The target is a DUF6572 domain-containing protein from Gammaproteobacteria.

Target sequence: MSIEQIEVIDAIGIDKETNEVVLTISDHLPWDDEHMFLLQDKLNTYLEFIESEQLNDVYPEALNRSVRINITCAYELSEFAFEFVQNVKNLGVNLTYDVLKS

Starting nanobody, numbered sequentially along the chain: QVQLQESGGGLVQSGGSLRLSCAASRNLALFRSMGWYRQAPGNQRELVASIIFFEGTKYVDSVKGRFTISRDIAENTVYLQMNSLNPEDTAVYYCKGELHRSGAYRDYWGKGTQVTVSS

This is the structural model for those sequences.
Amino acid sequence: MSIEQIEVIDAIGIDKETNEVVLTISDHLPWDDEHMFLLQDKLNTYLEFIESEQLNDVYPEALNRSVRINITCAYELSEFAFEFVQNVKNLGVNLTYDVLKS
Amino acid sequence: QVQLQESGGGLVQSGGSLRLSCAASRNLALFRSMGWYRQAPGNQRELVASIIFFEGTKYVDSVKGRFTISRDIAENTVYLQMNSLNPEDTAVYYCKGELHRSGAYRDYWGKGTQVTVSS
Repeated sequence: MSIEQIEVIDAIGIDKETNEVVLTISDHLPWDDEHMFLLQDKLNTYLEFIESEQLNDVYPEALNRSVRINITCAYELSEFAFEFVQNVKNLGVNLTYDVLKS
Repeated sequence: QVQLQESGGGLVQSGGSLRLSCAASRNLALFRSMGWYRQAPGNQRELVASIIFFEGTKYVDSVKGRFTISRDIAENTVYLQMNSLNPEDTAVYYCKGELHRSGAYRDYWGKGTQVTVSS
């Protein structure tokens, strides 16, 4: 499952260090405008999943835990992608990313 | 829920200026597009200006050079600065937002704000 499947939550797990539920976006794409639209859409799906009862229904371990979205990226973020992530975080979304080593 | 609320309309003399605001209830960075439309009595609602996330702004020819659409992510608000107004700009102005939700792109509309330009 990856960012290209807009309606899919790619992975759900627990971060053992922070005790958060982590919803992971698997992002294998190089950064361009089309990718930015996909990320925007994917985040909307993830936020709707979190805001509804869907997360708690599918993953009962999420109950009473903080939730974080993490983007696992194959490519270093472009300047525009970085700014977008910061803007989303500044509006109150618990969002992180990491970049896979090649 | 996604809600949009316009403000800033009113009565202004020809040649004057107004600034419209559209406050969003959802993270503005997550809208694919935001726009202003207007509808005068007896007419169809028409696009005035839009801003597409990552791409830029568009304007209908009749407002180019006079109107400016902008957004302020920190304030979660979209603006329409309207300068050099003339009576033909008289209309109800609507804010529209488009974002992906529940499996589809969805359009959300505000209730509108009246702009009246007197000669």

All structures and effects here are computed, not measured, and come from comparing predicted interfaces.

Here's the takeaway for round 1, G103D: predicted binding holds steady. The binder's Gly103, in CDR3, only grazes target Glu7. Aspartate packs against that glutamate but brings a like charge close, so gain and penalty may cancel. The starting design remains the current lead.

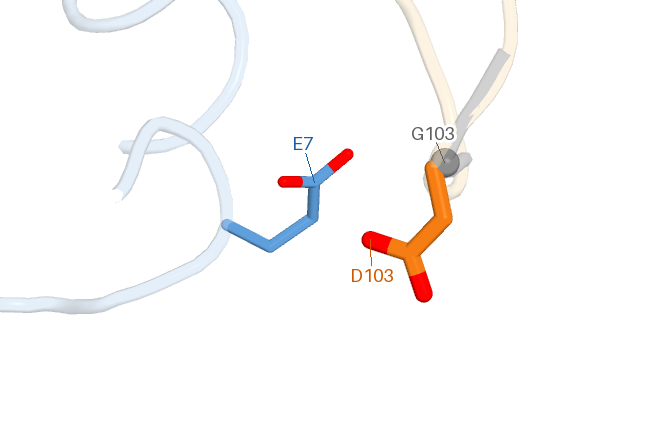
G103D beside target Glu7, with the old side chain in gray, the new one in orange and target residues in blue. Here and below, any dashes link polar atoms that lie close in one sampled model; the text follows the consensus of the predictions, so the two can differ.

In round 2, the R32T variant's predicted affinity sinks far below the current lead's. Threonine at this CDR1 position touches target Phe37, as arginine does, but the loop's contacts shift. Binder Leu30 gains packing on target Leu47 and Val88, while binder Asn27 and Ala29 lose hydrogen bonds to target Val88 and Gln40. Arg32 may help position the loop, and it stays.

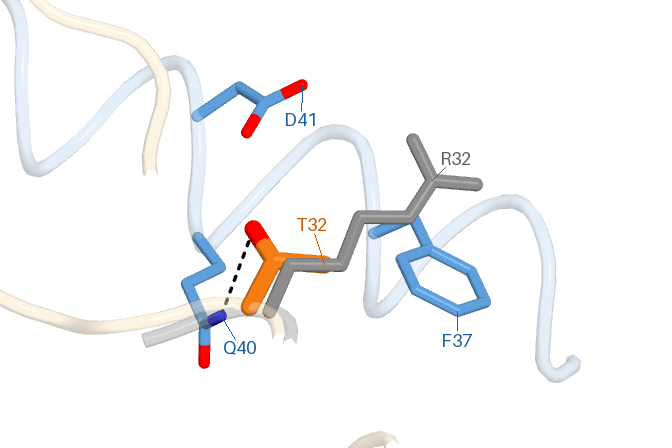
R32T with target Phe37, Gln40 and Asp41.

In round 3, the binder with F53G is predicted to outbind the current lead, and replaces it. This CDR2 substitution gives up packing on target Gln40 and Phe84, and binder Glu55 loses contact with target Phe37. In exchange, binder Arg32 gains a hydrogen bond to target Gln40 and a salt bridge with Asp41. The rigid ring may have been keeping the arginine from these partners.

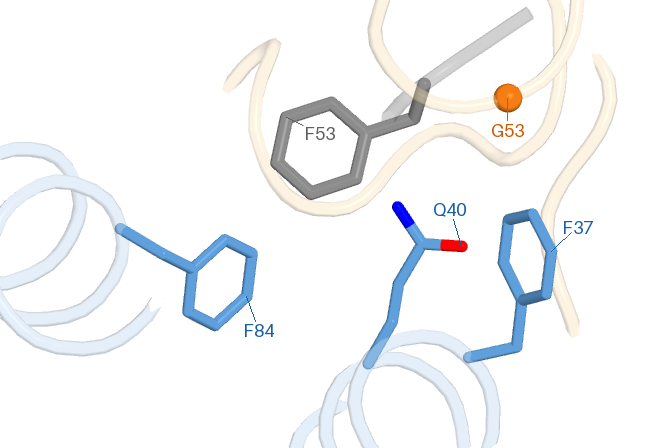
F53G with target Phe37, Gln40 and Phe84.

Round 4 brings N27L+H100Y, and the computed verdict is destabilizing for binding. In CDR1, leucine lies against target Glu51, abandoning Asn27's hydrogen bond to the Val88 backbone and its packing on Leu91. In CDR3, tyrosine packs on target Ile6, Glu7 and Asp41 but lacks histidine's hydrogen bond to Glu7. Binder Arg26 also loses its salt bridge with Glu51, and binder Ala29 and Phe31 their backbone bonds to Gln40. These polar losses probably explain why the pair is dropped.

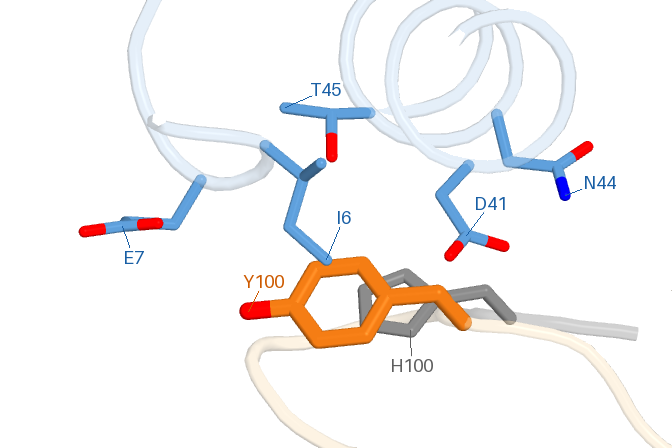
H100Y with target Ile6, Glu7 and Asp41.

The takeaway for round 5, R26N+N27W+L99S, is that modelled binding deteriorates sharply. Asparagine cannot replace Arg26's salt bridge with target Glu51, and tryptophan merely brushes target Leu91, with no bond to Val88. Binder residues 29, 31 and 32 all lose hydrogen bonds to target Gln40. Serine in CDR3 gains one to target Asn44, apparently too little compensation, and the current lead stands.

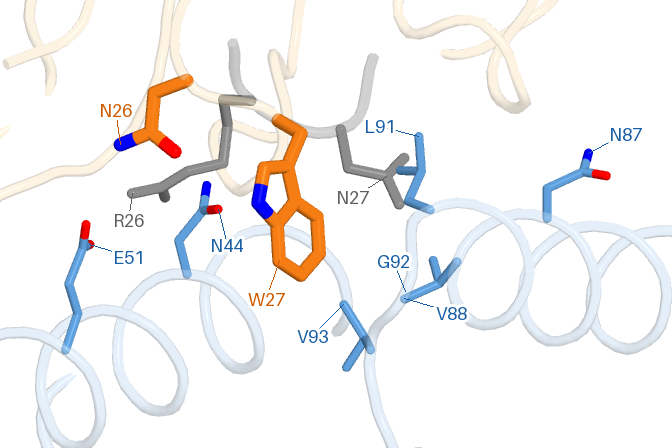
N27W and R26N with target Glu51, Val88 and Leu91.

In round 6, the R26N+R32W variant's expected affinity falls well short of the current lead's. No reliable pose emerges, so its contacts cannot be read. The pair removes arginines that form salt bridges with target Glu51 and Asp41, a plausible cost on this acidic surface, and it is discarded.

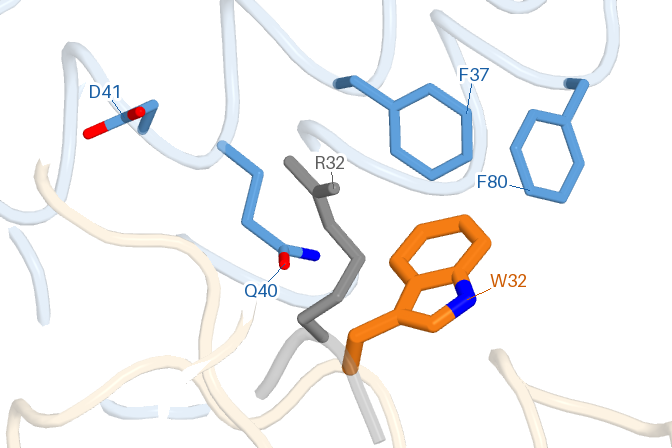
R32W with target Phe37, Gln40 and Asp41.

In round 7, the binder with Y105W is predicted to underperform the current lead by a wide margin. Tyr105, in CDR3, both packs on target Asp41 and hydrogen-bonds to it, whereas tryptophan keeps only the packing. This single substitution suggests that the hydroxyl matters, though the larger ring may also fit poorly. Tyrosine stays.

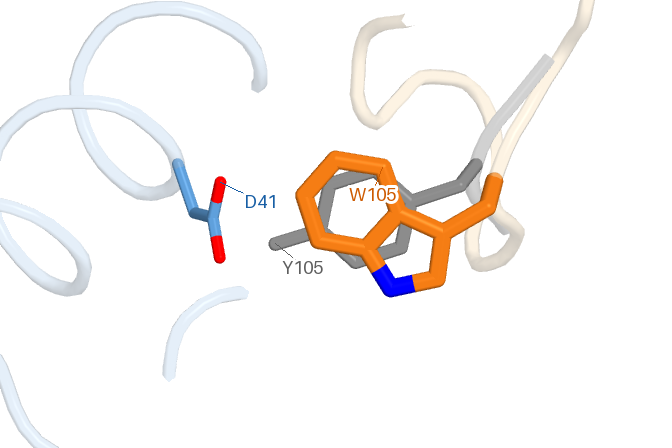
Y105W beside target Asp41.

For round 8, N27Y+S102L, the predicted verdict is strongly destabilizing. Tyrosine trades the binder's hydrogen bond to target Val88 for packing on Leu47, Leu91 and Val93. In CDR3, leucine keeps the backbone bond to target Glu48 but cannot supply serine's side-chain bond. Binder Arg101 also loses contact with Glu48 and its salt bridge with Glu51. Extra hydrophobic contact seems a poor exchange here, and neither substitution is kept.

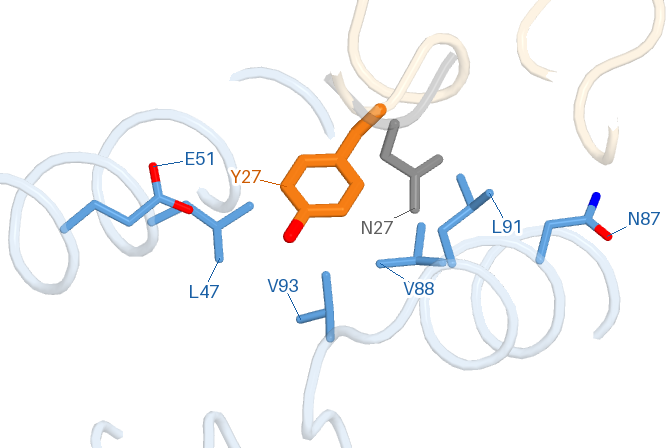
N27Y with target Leu47, Val88, Leu91 and Val93.

Here's the takeaway for round 9, L28I+H100Y: predicted binding improves, and the pair enters the current lead. Isoleucine in CDR1 just skims target Leu91, as leucine does, while the binder's framework Ile73 gains packing there. Tyrosine covers target Ile6, Glu7 and Asp41, this time retaining the hydrogen bond to Glu7. Credit cannot be divided, but the result suggests that N27L was the liability in round 4.

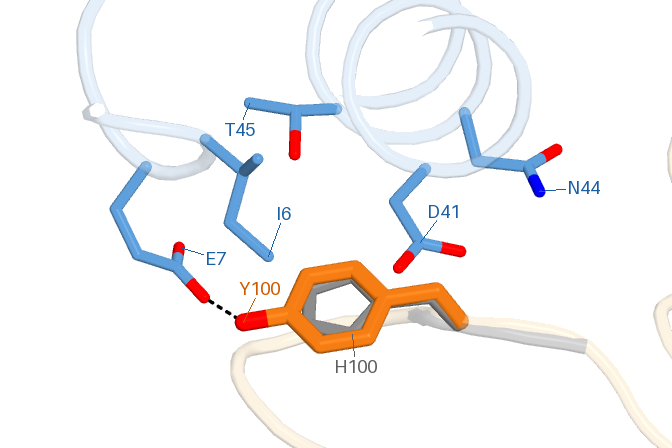
H100Y with target Ile6, Glu7 and Asp41.

In round 10, the I52D+G53M+R101L variant's affinity is predicted to rise above the current lead's, and all three are carried forward. Position 52 has no steady target contact before or after, and leucine at 101 packs on target Glu48 as arginine does. Where glycine hardly reaches the target, methionine contacts Met36, Phe37, Gln40 and Phe84. Binder Phe54 shifts off Gln40 and Phe84 and gains Asp33, while binder Arg32 adds a bond to the Phe37 backbone. Flexible methionine may fill this space without obstructing the arginine, although no variant isolates its effect.

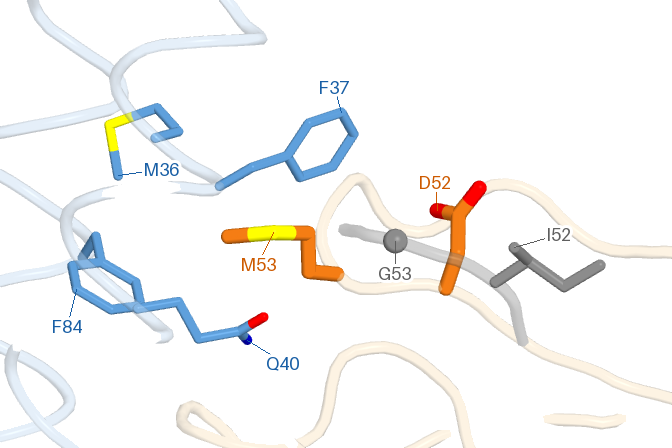
G53M and I52D with target Met36, Phe37, Gln40 and Phe84.

In round 11, the binder with G103T is expected to bind far more weakly than the current lead. Glycine sits at the edge of target Glu7, and the variant yields no trustworthy pose to explain the drop. Since aspartate was tolerated in the starting design, threonine's branching close to the backbone may be the difficulty. Glycine stays.

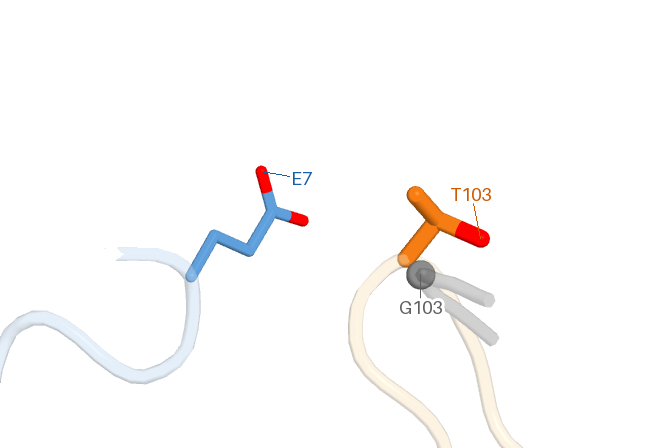
G103T near target Glu7.

Round 12 tests R32Y, which is computed to be strongly destabilizing for binding. Tyrosine still packs on target Phe37 but loses arginine's hydrogen bonds to the Phe37 backbone and Gln40, along with the Asp41 salt bridge. Binder Asn27 also lets go of target Val88. A neutral ring apparently cannot stand in for a long, charged hydrogen-bond donor, and the current lead is unchanged.

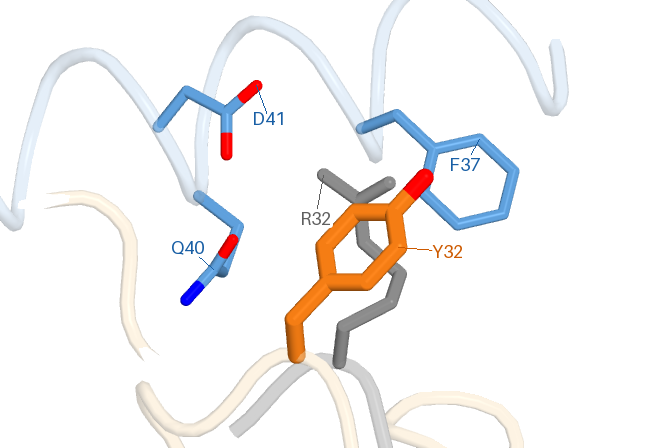
R32Y with target Phe37, Gln40 and Asp41.

The takeaway for round 13, R32S, is that predicted binding deteriorates, so arginine is retained. Serine makes only glancing contact with target Gln40 and none with Phe37 or Asp41. With small and large replacements both faring worse, the position seems to need arginine's combination of reach and charge.

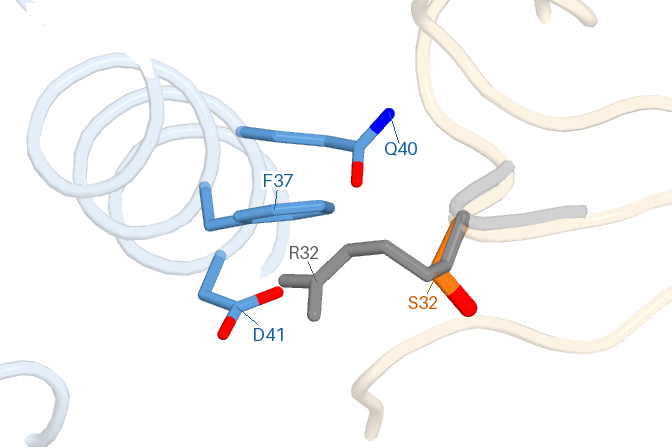
R32S with target Phe37, Gln40 and Asp41.

In round 14, the F54V+Y100T+L101Y variant's modelled affinity drops far below the current lead's. Valine in CDR2 loses target Met36. Threonine keeps contact with target Asp41 and a backbone bond to Asn44, but gives up Ile6 and Glu7. Tyrosine at 101 adds packing on target Thr45, while binder Arg32 loses its hydrogen bonds and salt bridge. Shrinking two aromatic residues may loosen the interface around that arginine, and the set is rejected.

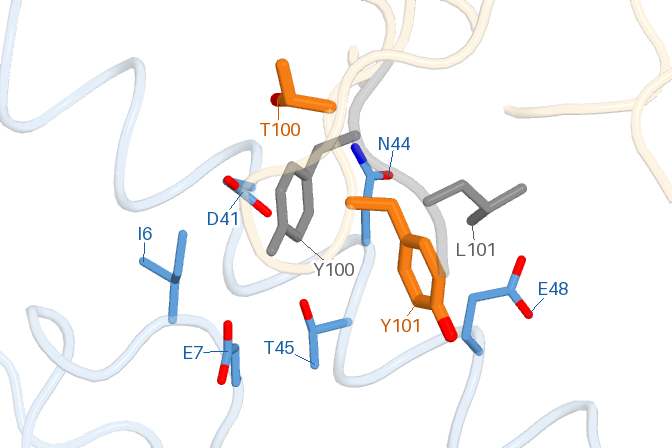
Y100T and L101Y with target Ile6, Glu7, Asp41, Thr45 and Glu48.

In round 15, the binder with R26N+N27F+F31W is predicted to trail the current lead badly. Position 26 loses its salt bridge with target Glu51, and phenylalanine at 27 lies against that glutamate instead of bonding to Val88. Tryptophan preserves position 31's backbone bond to target Gln40, but binder Ala29 and Arg32 lose their bonds to that residue. Added hydrophobic packing again seems unable to replace CDR1's polar contacts, and nothing is kept.

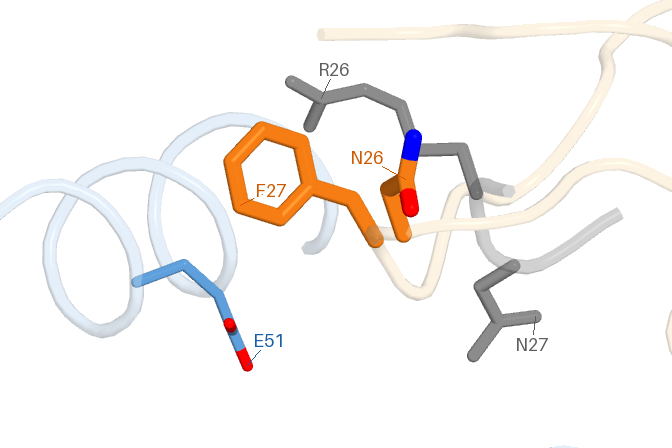
N27F and R26N near target Glu51, with the old binder laid onto the new pose.

For round 16, F54G+S102G, the computed verdict is heavily destabilizing, and the current lead stays. The variant has no dependable pose. The substitutions remove a ring that covers target Asp33, Met36, Phe37 and Phe80, and a hydroxyl that bonds to target Glu48. Either loss, or the added flexibility of glycine, could be responsible.

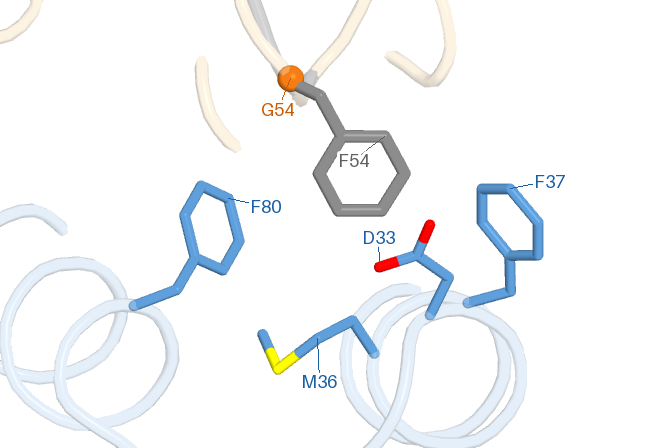
F54G with target Asp33, Met36, Phe37 and Phe80, the variant laid onto the earlier design's pose.

Here's the takeaway for round 17, A29L+L99N: predicted binding weakens, and the pair is left out. Leucine in CDR1 keeps alanine's backbone bond to target Gln40 and adds packing on Phe84, Asn87 and Val88. Asparagine in CDR3 hydrogen-bonds to target Asn44, which Leu99 scarcely touches. Both look like gains, so the contacts do not explain the result.

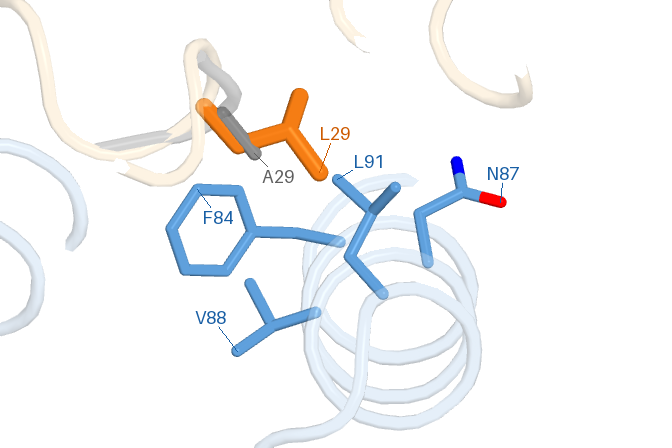
A29L with target Phe84, Asn87 and Val88.

The best design overall comes from round 10. It carries L28I+I52D+F53M+H100Y+R101L relative to the start and is predicted to bind far better, with a confidently modelled interface.

Final sequence: QVQLQESGGGLVQSGGSLRLSCAASRNIALFRSMGWYRQAPGNQRELVASIDMFEGTKYVDSVKGRFTISRDIAENTVYLQMNSLNPEDTAVYYCKGELYLSGAYRDYWGKGTQVTVSS

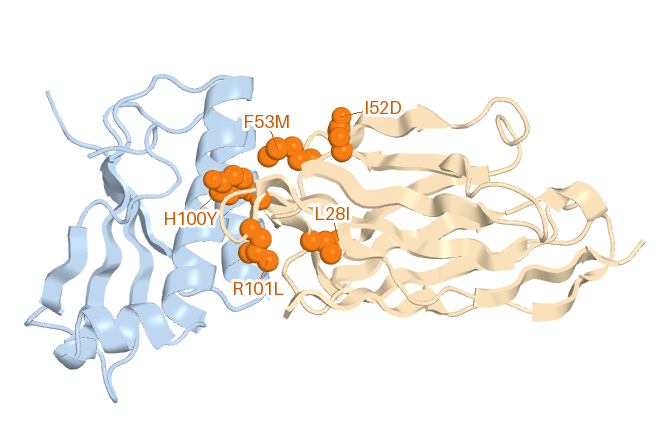
The final complex, with the target in pale blue, the binder in pale orange and side chains that differ from the start as orange spheres.

The predictions favor a binder that meets this largely helical, acidic surface with well-placed polar groups. Binder Arg32, which engages target Phe37, Gln40 and Asp41, and Tyr105, which hydrogen-bonds to Asp41, have the clearest support, from single substitutions. Combined substitutions also point to keeping binder Arg26 opposite target Glu51, Asn27 at the Val88 backbone and Ser102 at Glu48. The backbone of binder residues 29 to 31 should stay bonded to target Gln40 and Asn44.

Hydrophobic packing is favored over target Met36, Phe37, Phe80 and Phe84, supplied by a flexible methionine at binder position 53 and an aromatic ring at 54. Tyrosine at 100 suits the patch around target Ile6, Glu7 and Asp41, while 101 tolerates an uncharged leucine. The models argue against phenylalanine at 53, threonine at 103, replacing Arg32, and trading the polar contacts at 26, 27, 102 or 105 for bulk.